# Notebook: a two-helix face for the tRNA adenosine deaminase

The surface covered here is formed by the target's extreme N-terminal tail, which is greasy with one lysine in it, and by a nearby strand rich in tyrosine, valine and proline, with the loop that follows it. The target is a bacterial tRNA-specific adenosine deaminase, and the binder is a 93-residue minibinder. The structures and the binding outcomes alike are computed from modeled complexes, not measured, so whether any design truly binds is unknown.

Target sequence: MAKWPVSPPMQRALELARAAAAVGEVPVGAVVTRGGAVVGEGHNLTRSTSDPTAHAEIVAIRRAAEALGDERLTGCDLHVTLEPCAMCAGAIAHARIARLYYGAPDPKGGAVDHGARVFAHPQCLHVPQVYPGMGEGEAAQLLRGFFAERR

Starting binder sequence: SKEKELEKLKERIKELLKELFDEDFLKRFKEYYKDSKLKNFDVKKVVDLLEKDPYEFQYYMYNTKKFIKEFGGNKEIFKEIVKAAEEWFELKQ

Co-folded model of the target and the binder:
Amino acid sequence: MAKWPVSPPMQRALELARAAAAVGEVPVGAVVTRGGAVVGEGHNLTRSTSDPTAHAEIVAIRRAAEALGDERLTGCDLHVTLEPCAMCAGAIAHARIARLYYGAPDPKGGAVDHGARVFAHPQCLHVPQVYPGMGEGEAAQLLRGFFAERR
Amino acid sequence: SKEKELEKLKERIKELLKELFDEDFLKRFKEYYKDSKLKNFDVKKVVDLLEKDPYEFQYYMYNTKKFIKEFGGNKEIFKEIVKAAEEWFELKQ
């Protein structure tokens, strides 16, 4: 499905991922939208902030919550360039994100369609609709290039 | 014309989806996805999404691919649907 259209929010998330790579962060970008408008965005900041939880999804969710003045991001969509890990999947559920679009699959660290499959667990009370593969080719290429250069 | 070509591709996708989602496949698909909006799968509605909401169309196709991988189905017909949809998106641009 590599030739299918990439949404404007995912295009923005890919730009943020490239910005992360440029400053030595793992190239993952995330954008939160409501009604098509960007309400929060960010990229991986774990190295820059010495915060092991500062994944792109967490940064974007926190910024969206602050901008909207609400801990509940009901009706919001999250667009992230890499399959969320278990921590971020849990955060997505707590934020009550309506739809999750992710780019590249992550068989080793992802927890949506791999590993822990957090949204399939009975204790996960808020489950987004999941849209994998949006911009997958570009997202995967960026990650491969980043790690190849750092060998 | 461009609009005639787009309509031909849409009809081809519709025919391929009807062939893929035969009575048995559709029944198994809906049962597996019974707790999701995918339980309401309808060929005509999904084909309309191609133009109306291409990202929602992608949602239906990704989950169809996942279902075929896990539970079987006509992989060759599915590949033809993907190819026709790619042609439709390229031409629509």

In the starting model, two binder helices did most of the work. Helix 4 set Y55 against the target's P5, V6, S7 and M134, F57 and M61 against W4, Y59 against V130 and Y131, and Y62 against M1, P132 and G133. Its K66 paired with the target's D113. Helix 5 laid F78, V82, A85, E86 and F89 along the tail, and E90 formed a salt bridge with K3. Each candidate below changed the best design so far, which at first was this one.

## Candidate 1: P54M + F78R

P54M and F78R, one on each helix, together came out behind in the prediction, so the starting design remained the best. P54 had rested on the target's P5, and F78 on M1. The model gave no trustworthy placement for either new side chain, so their contacts are unknown. One plausible cost is the charge that arginine brought to a spot where an aromatic ring had met methionine.

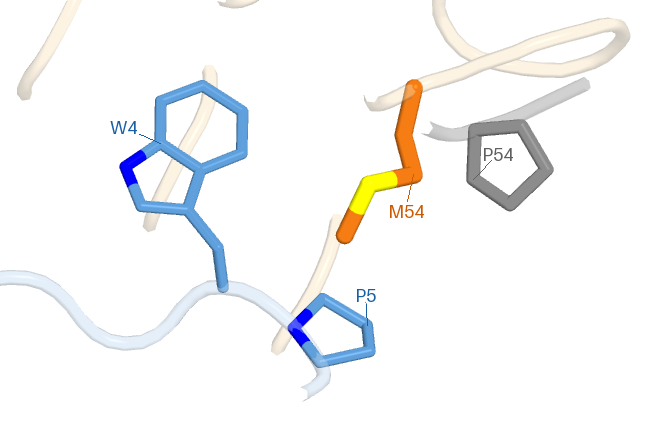
Close-up of P54M, with the old side chain in gray, the new one in orange and the target's W4 and P5 in blue. Here and below, any dashes link polar atoms that lie close in one sampled model; a bond that most other predictions lack is treated as absent in the text.

## Candidate 2: Y59E + Y62L

Y59E and Y62L, both on helix 4, scored about level with the starting design, which was kept. Y59 had lain against the target's V130 and Y131; E59 instead hydrogen-bonded to Y101 while touching Y101 and Y131. L62 still covered M1 and G133 but lost P132. Y55 also reached P8, and Q58 reached M134. Gains at one position may have offset losses at the other, though the pair cannot show that.

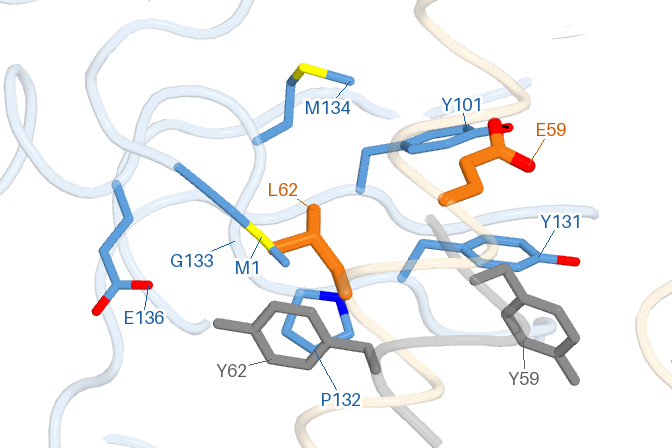
Close-up of Y59E and Y62L beside the target's M1, Y101, Y131, P132, G133, M134 and E136.

## Candidate 3: Q58M + Y62V

With Q58M and Y62V on helix 4, the design was inferior by the score, and the starting design stayed in place. Q58 had touched the target's W4 and hydrogen-bonded to the backbone of P5; Y62 had covered M1, P132 and G133. The new side chains could not be placed with confidence. Methionine cannot make a side-chain hydrogen bond like glutamine's, and valine is much smaller than tyrosine, so either change may have contributed.

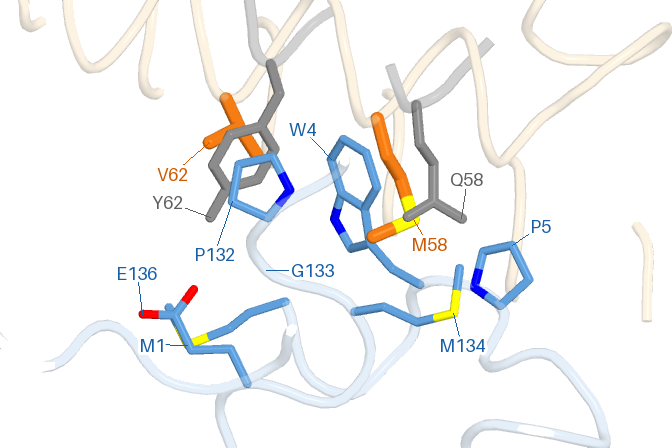
Close-up of Q58M and Y62V beside the target's M1, W4, P5, P132, G133, M134 and E136.

## Candidate 4: Y55L + V82I

Y55L on helix 4 and V82I on helix 5 made a candidate that fell behind in the prediction; the best design so far did not change. Y55 had spanned P5, V6, S7 and M134 on the target, while V82 had sat against M1 and W4. Neither replacement had a reliable modeled position. Leucine lacks tyrosine's broad ring, which may have left part of that stretch uncovered, but V82I was not tested separately.

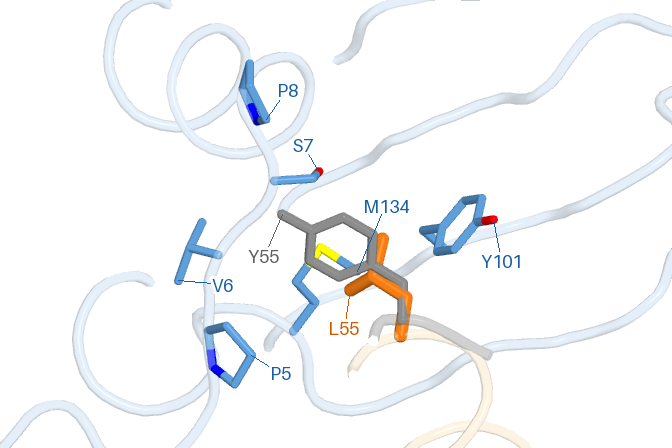
Close-up of Y55L beside the target's P5, V6, S7, P8, Y101 and M134.

## Candidate 5: E86W + F89W

E86W and F89W, a turn apart on helix 5, were inferior by a wide margin in the score, and the starting design was retained. E86 had lain against the target's K3 and W4, and F89 against W4 and P5. The model was unsure where either tryptophan went. Two bulkier side chains may have been hard to fit against the tail, and the tryptophan at 86 also removed a negative charge near K3.

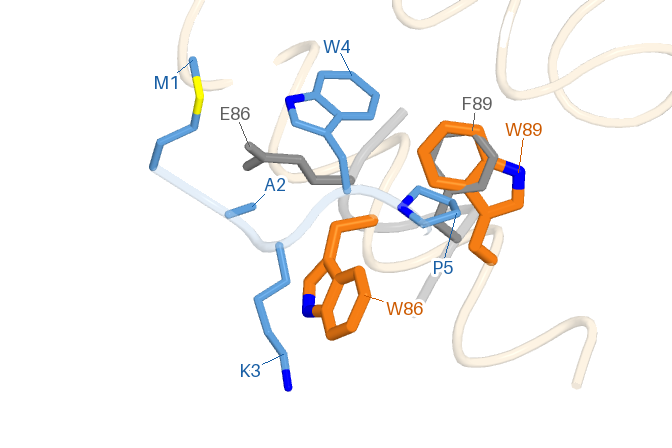
Close-up of E86W and F89W beside the target's M1, A2, K3, W4 and P5.

## Candidate 6: Y59E + N63M

Y59E returned, now with N63M on the same helix, and this candidate came out far ahead in the prediction. It became the best design so far. E59 again hydrogen-bonded to the target's Y101 and touched Y101 and Y131. N63 had made only slight contact with V130, whereas M63 lay against Y131. Y55 gained P8, Q58 gained M134, and Y62, still a tyrosine, gained a hydrogen bond to the backbone of G133. Methionine probably suits tyrosine's greasy ring better than asparagine does, but the two mutations share the credit.

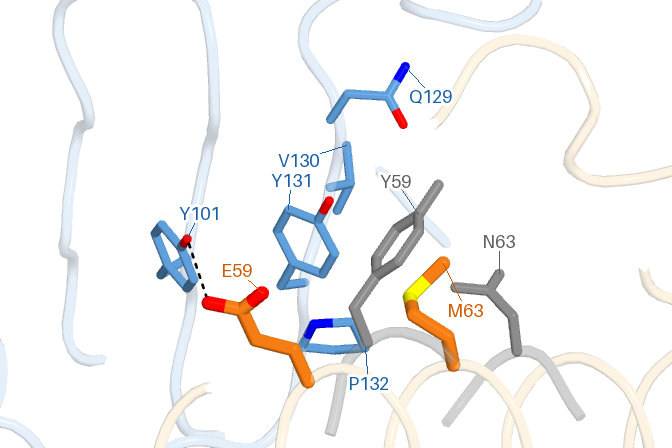
Close-up of Y59E and N63M beside the target's Y101, Q129, V130, Y131 and P132.

## Candidate 7: M63Y + E86W

Built on the new best, M63Y on helix 4 and E86W on helix 5 landed far behind it in the prediction, so candidate 6 was kept. M63 had covered the target's Y131, and E86 had touched K3 and W4. Neither new side chain was placed dependably. The loss of acidic charge beside K3 is again a possible cause, as is the larger ring at 63; the pairing does not separate them.

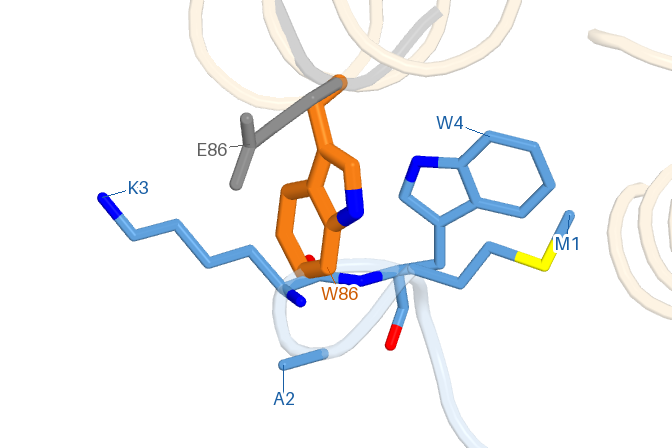
E86W laid onto the earlier design's pose, beside the target's M1, A2, K3 and W4.

## Candidate 8: K65R + E86D

K65R on helix 4 and E86D on helix 5 gave a candidate that was superior by the score, and it took over as the best design so far. K65 had only touched the target's M1; R65 kept that contact and added a salt bridge with E136. D86 stayed against K3 and formed hydrogen bonds to W4 and to the backbone of M1, where E86 had only lain against K3 and W4. These added polar contacts probably helped, though their separate shares are unknown.

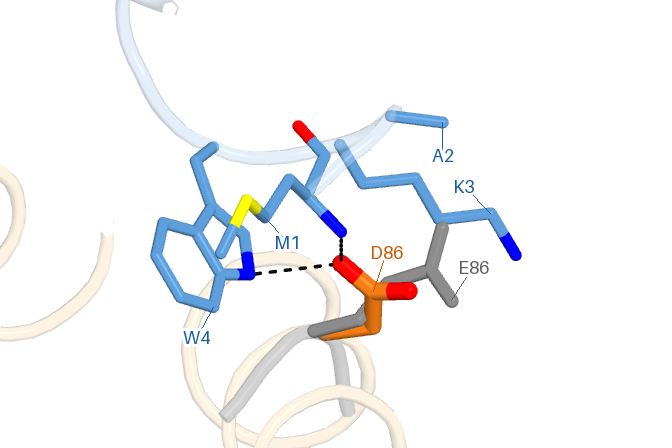
Close-up of E86D beside the target's M1, A2, K3 and W4.

## Candidate 9: F21Q + Y62S

F21Q, in a loop, and Y62S, on helix 4, put the design far behind in the prediction, leaving candidate 8 as the best. Residue 21 had no steady contact with the target before or after. Y62 had covered M1, P132 and G133 and bonded to the backbone of G133; S62 only grazed Y131 and P132. Elsewhere, R65 lost E136, V82 lost W4 and D86 lost its contact with K3. Serine is probably too small to fill tyrosine's place.

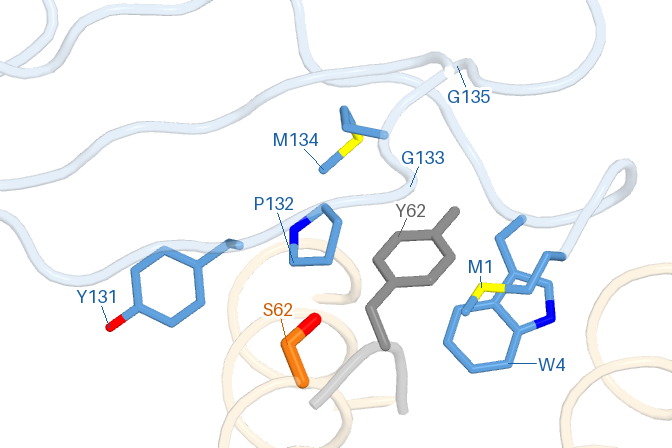
Close-up of Y62S beside the target's M1, W4, Y131, P132, G133, M134 and G135.

## Candidate 10: D22G + F57W

D22G in a loop and F57W on helix 4 came out ahead in the prediction, and this candidate became the best design so far. Residue 22 made no steady contact with the target in either version. At 57, phenylalanine and tryptophan both lay against the target's W4. Tryptophan's larger aromatic surface may have improved that meeting of rings, but D22G could also have mattered through the binder's own fold.

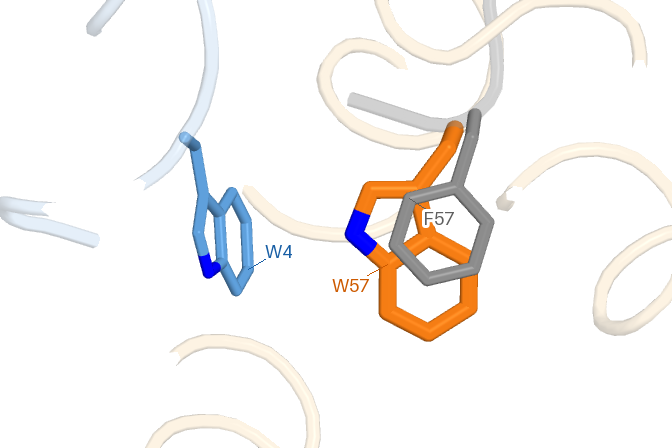
Close-up of F57W beside the target's W4.

## Candidate 11: K66N + V82I

K66N on helix 4 and V82I on helix 5 were inferior by the score to candidate 10, which stayed the best. K66 had held the target's D113 through a salt bridge; N66 came only lightly near D113 and P132. I82 touched M1 and W4, just as V82 had. The lost positive charge opposite D113 is the likelier cause, since the contacts at 82 were unchanged.

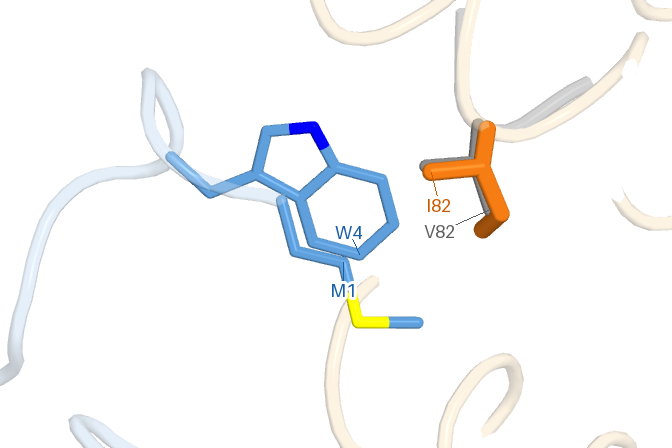
Close-up of V82I beside the target's M1 and W4.

## Candidate 12: E59R + E70Q

E59R and E70Q, both on helix 4, dropped the design far behind in the prediction, and candidate 10 was kept. E59 had bonded to the target's Y101; R59 kept only Y131. E70 had formed a salt bridge with R117, which Q70 scarcely met. Y55 also lost P8, Q58 lost M134 and Y62 lost M1. Both mutations removed a negative charge, which probably hurt at least opposite R117.

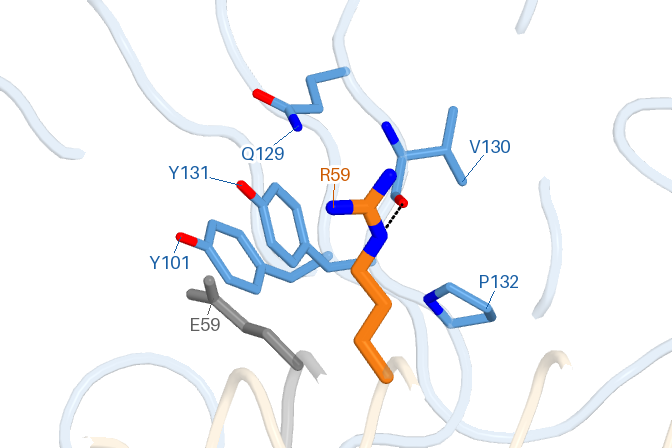
Close-up of E59R beside the target's Y101, Q129, V130, Y131 and P132.

## Candidate 13: K66R + D86E

K66R on helix 4 and D86E on helix 5 preserved the charge at both positions, yet the candidate was inferior by the score and candidate 10 remained the best. R66 kept the salt bridge with the target's D113 but not the closer side-chain contact around it. E86 still bonded to the backbone of M1 and touched K3 and W4, but its hydrogen bond to W4 was gone. Side-chain length, not just charge, may matter here.

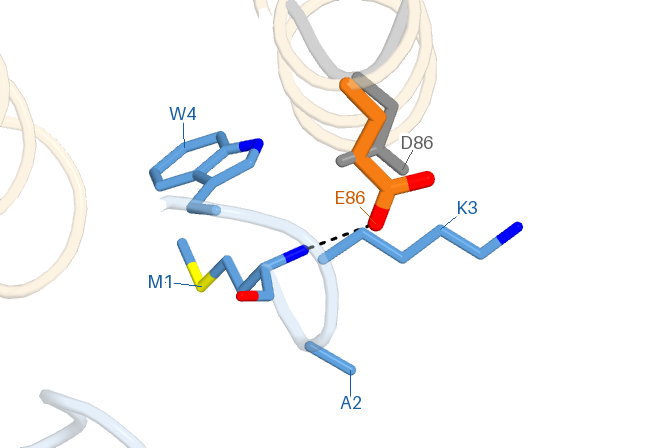
Close-up of D86E beside the target's M1, A2, K3 and W4.

## Candidate 14: Y55Q + F89W

Y55Q on helix 4 and F89W on helix 5 came out far behind in the prediction, with no change to the best design. Y55 had spanned the target's P5, V6, S7, P8 and M134; Q55 kept only S7. W89 held W4 and P5 and bonded to the backbone of K3, but no longer lay against K3. L50 and P54 gained W4, and D86 gained A2, while E59 lost both Y101 and Y131. Replacing a broad ring with a smaller polar chain probably cost much of the coverage.

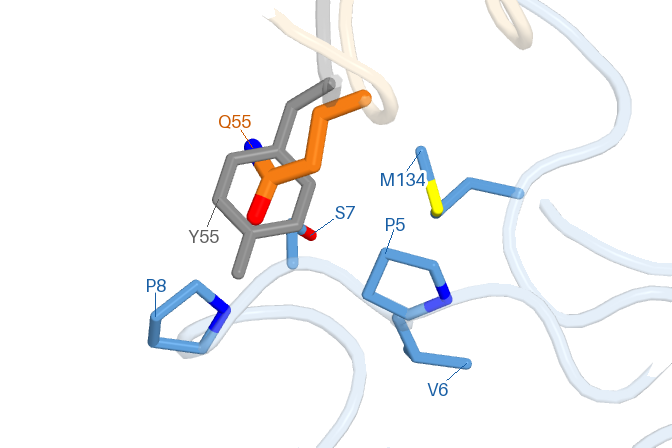
Close-up of Y55Q beside the target's P5, V6, S7, P8 and M134.

## Candidate 15: M61T + E70D

M61T and E70D, both on helix 4, left the design far inferior by the score, so candidate 10 held its place. T61 still touched the target's W4, as M61 had. D70 lost the salt bridge with R117 and had no steady target contact, and D86 came away from K3. Aspartate is shorter than glutamate and may not have reached R117; threonine also offers less greasy surface to W4.

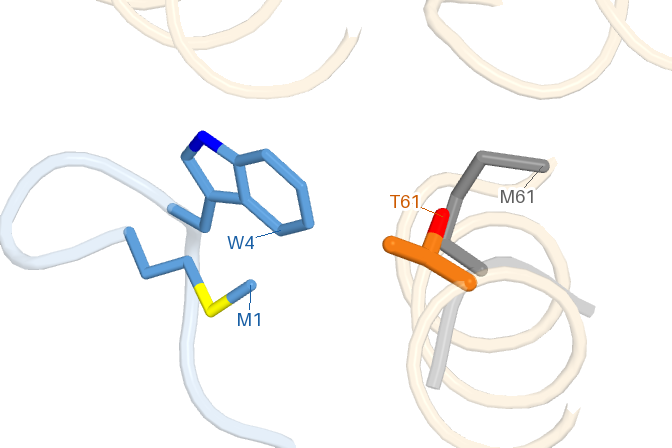
Close-up of M61T beside the target's M1 and W4.

## Candidate 16: Q58Y + F78Q

Q58Y on helix 4 and F78Q on helix 5 fell far behind in the prediction, and the best design so far was unchanged. Q58 had touched the target's W4 and M134 and bonded to the backbone of P5, while F78 had covered M1. No dependable position emerged for either replacement. A polar glutamine is probably a poorer partner for M1 than phenylalanine, and tyrosine may be too bulky at 58.

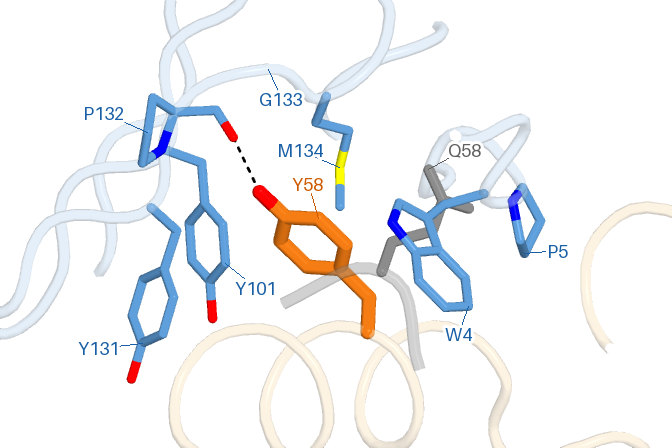
Close-up of Q58Y beside the target's W4, P5, Y101, Y131, P132, G133 and M134.

## Candidate 17: Q58R + E59R

Q58R and E59R, neighbors on helix 4, were far inferior by the score, and candidate 10 was retained. R58 still touched the target's W4 and M134, but its hydrogen bond went to the backbone of W4 instead of P5. R59 lost Y101 and kept Y131. Y62 gave up M1 and its bond to the backbone of G133 while gaining E136, and M63 lost Y131. Two added positive charges probably disturbed the local arrangement.

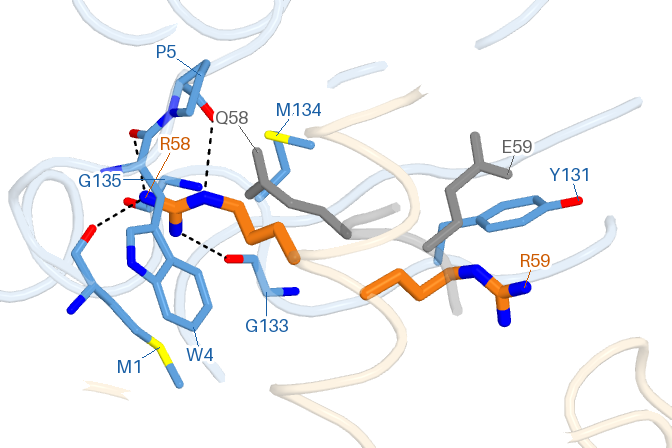
Close-up of Q58R and E59R beside the target's M1, W4, P5, Y131, G133, M134 and G135.

## Candidate 18: S36D + A85L

S36D in a loop and A85L on helix 5 came out far behind in the prediction. S36 had scarcely met the target's Q129, and D36 had no steady contact. Both A85 and L85 lay against W4. D35 gained a hydrogen bond to Y131, and Y62 gained W4 and M134, while P54 lost P5. These contacts do not account for so large a drop, although leucine's extra bulk may have crowded the helix.

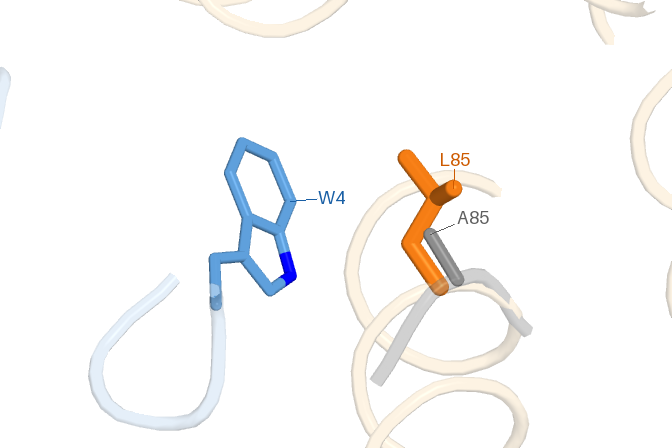
Close-up of A85L beside the target's W4.

## The design that stood at the end

The overall best was candidate 10, predicted to be far superior to the starting design. It carried Y59E, N63M, K65R, E86D, D22G and F57W.

Final binder sequence: SKEKELEKLKERIKELLKELFGEDFLKRFKEYYKDSKLKNFDVKKVVDLLEKDPYEWQEYMYMTRKFIKEFGGNKEIFKEIVKAADEWFELKQ

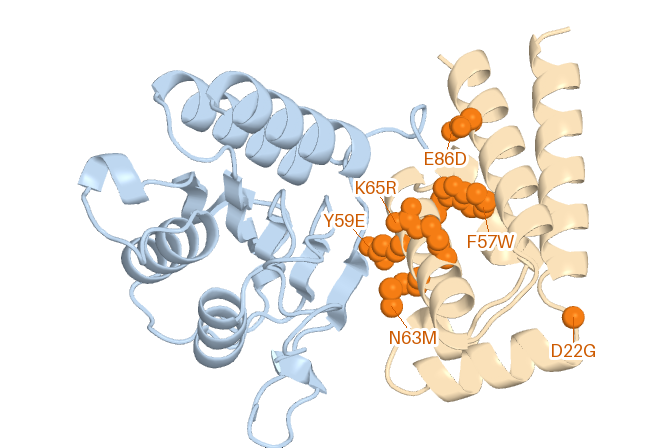
The whole final complex, with the target in pale blue, the binder in pale orange and the side chains that differ from the start as orange spheres.

## What this target wants from a binder

The predictions favor a helix 4 that gives the target's tail and strand broad, greasy cover. Position 55 appears to want tyrosine, since leucine and glutamine both came in losing pairs. Position 62 also favors tyrosine: leucine was in a pair that broke even, while valine and serine were in pairs that lost. Tryptophan at 57 and methionine at 63 belonged to winning pairs, facing W4 and Y131. Glutamine at 58 was better kept than replaced by methionine, tyrosine or arginine.

Charge needs to be matched to its partner. The predictions favor glutamate at 59 near Y101, and arginine there lost twice. They also favor lysine at 66 opposite D113, glutamate at 70 opposite R117, and arginine at 65, where it can pair with E136. At 70, neither the neutral glutamine nor the shorter aspartate kept the salt bridge.

On helix 5, the predictions favor phenylalanine at 78 against M1 and at 89 against the tail, with a small alanine at 85 and a compact aspartate at 86. Tryptophan at 86 or 89 is best avoided, as is a polar side chain at 78. Valine at 82 is a weaker case, because isoleucine kept the same contacts when it could be placed. Nearly all these mutations were tested in pairs, so each lesson is a leaning to be checked one mutation at a time, and then at the bench.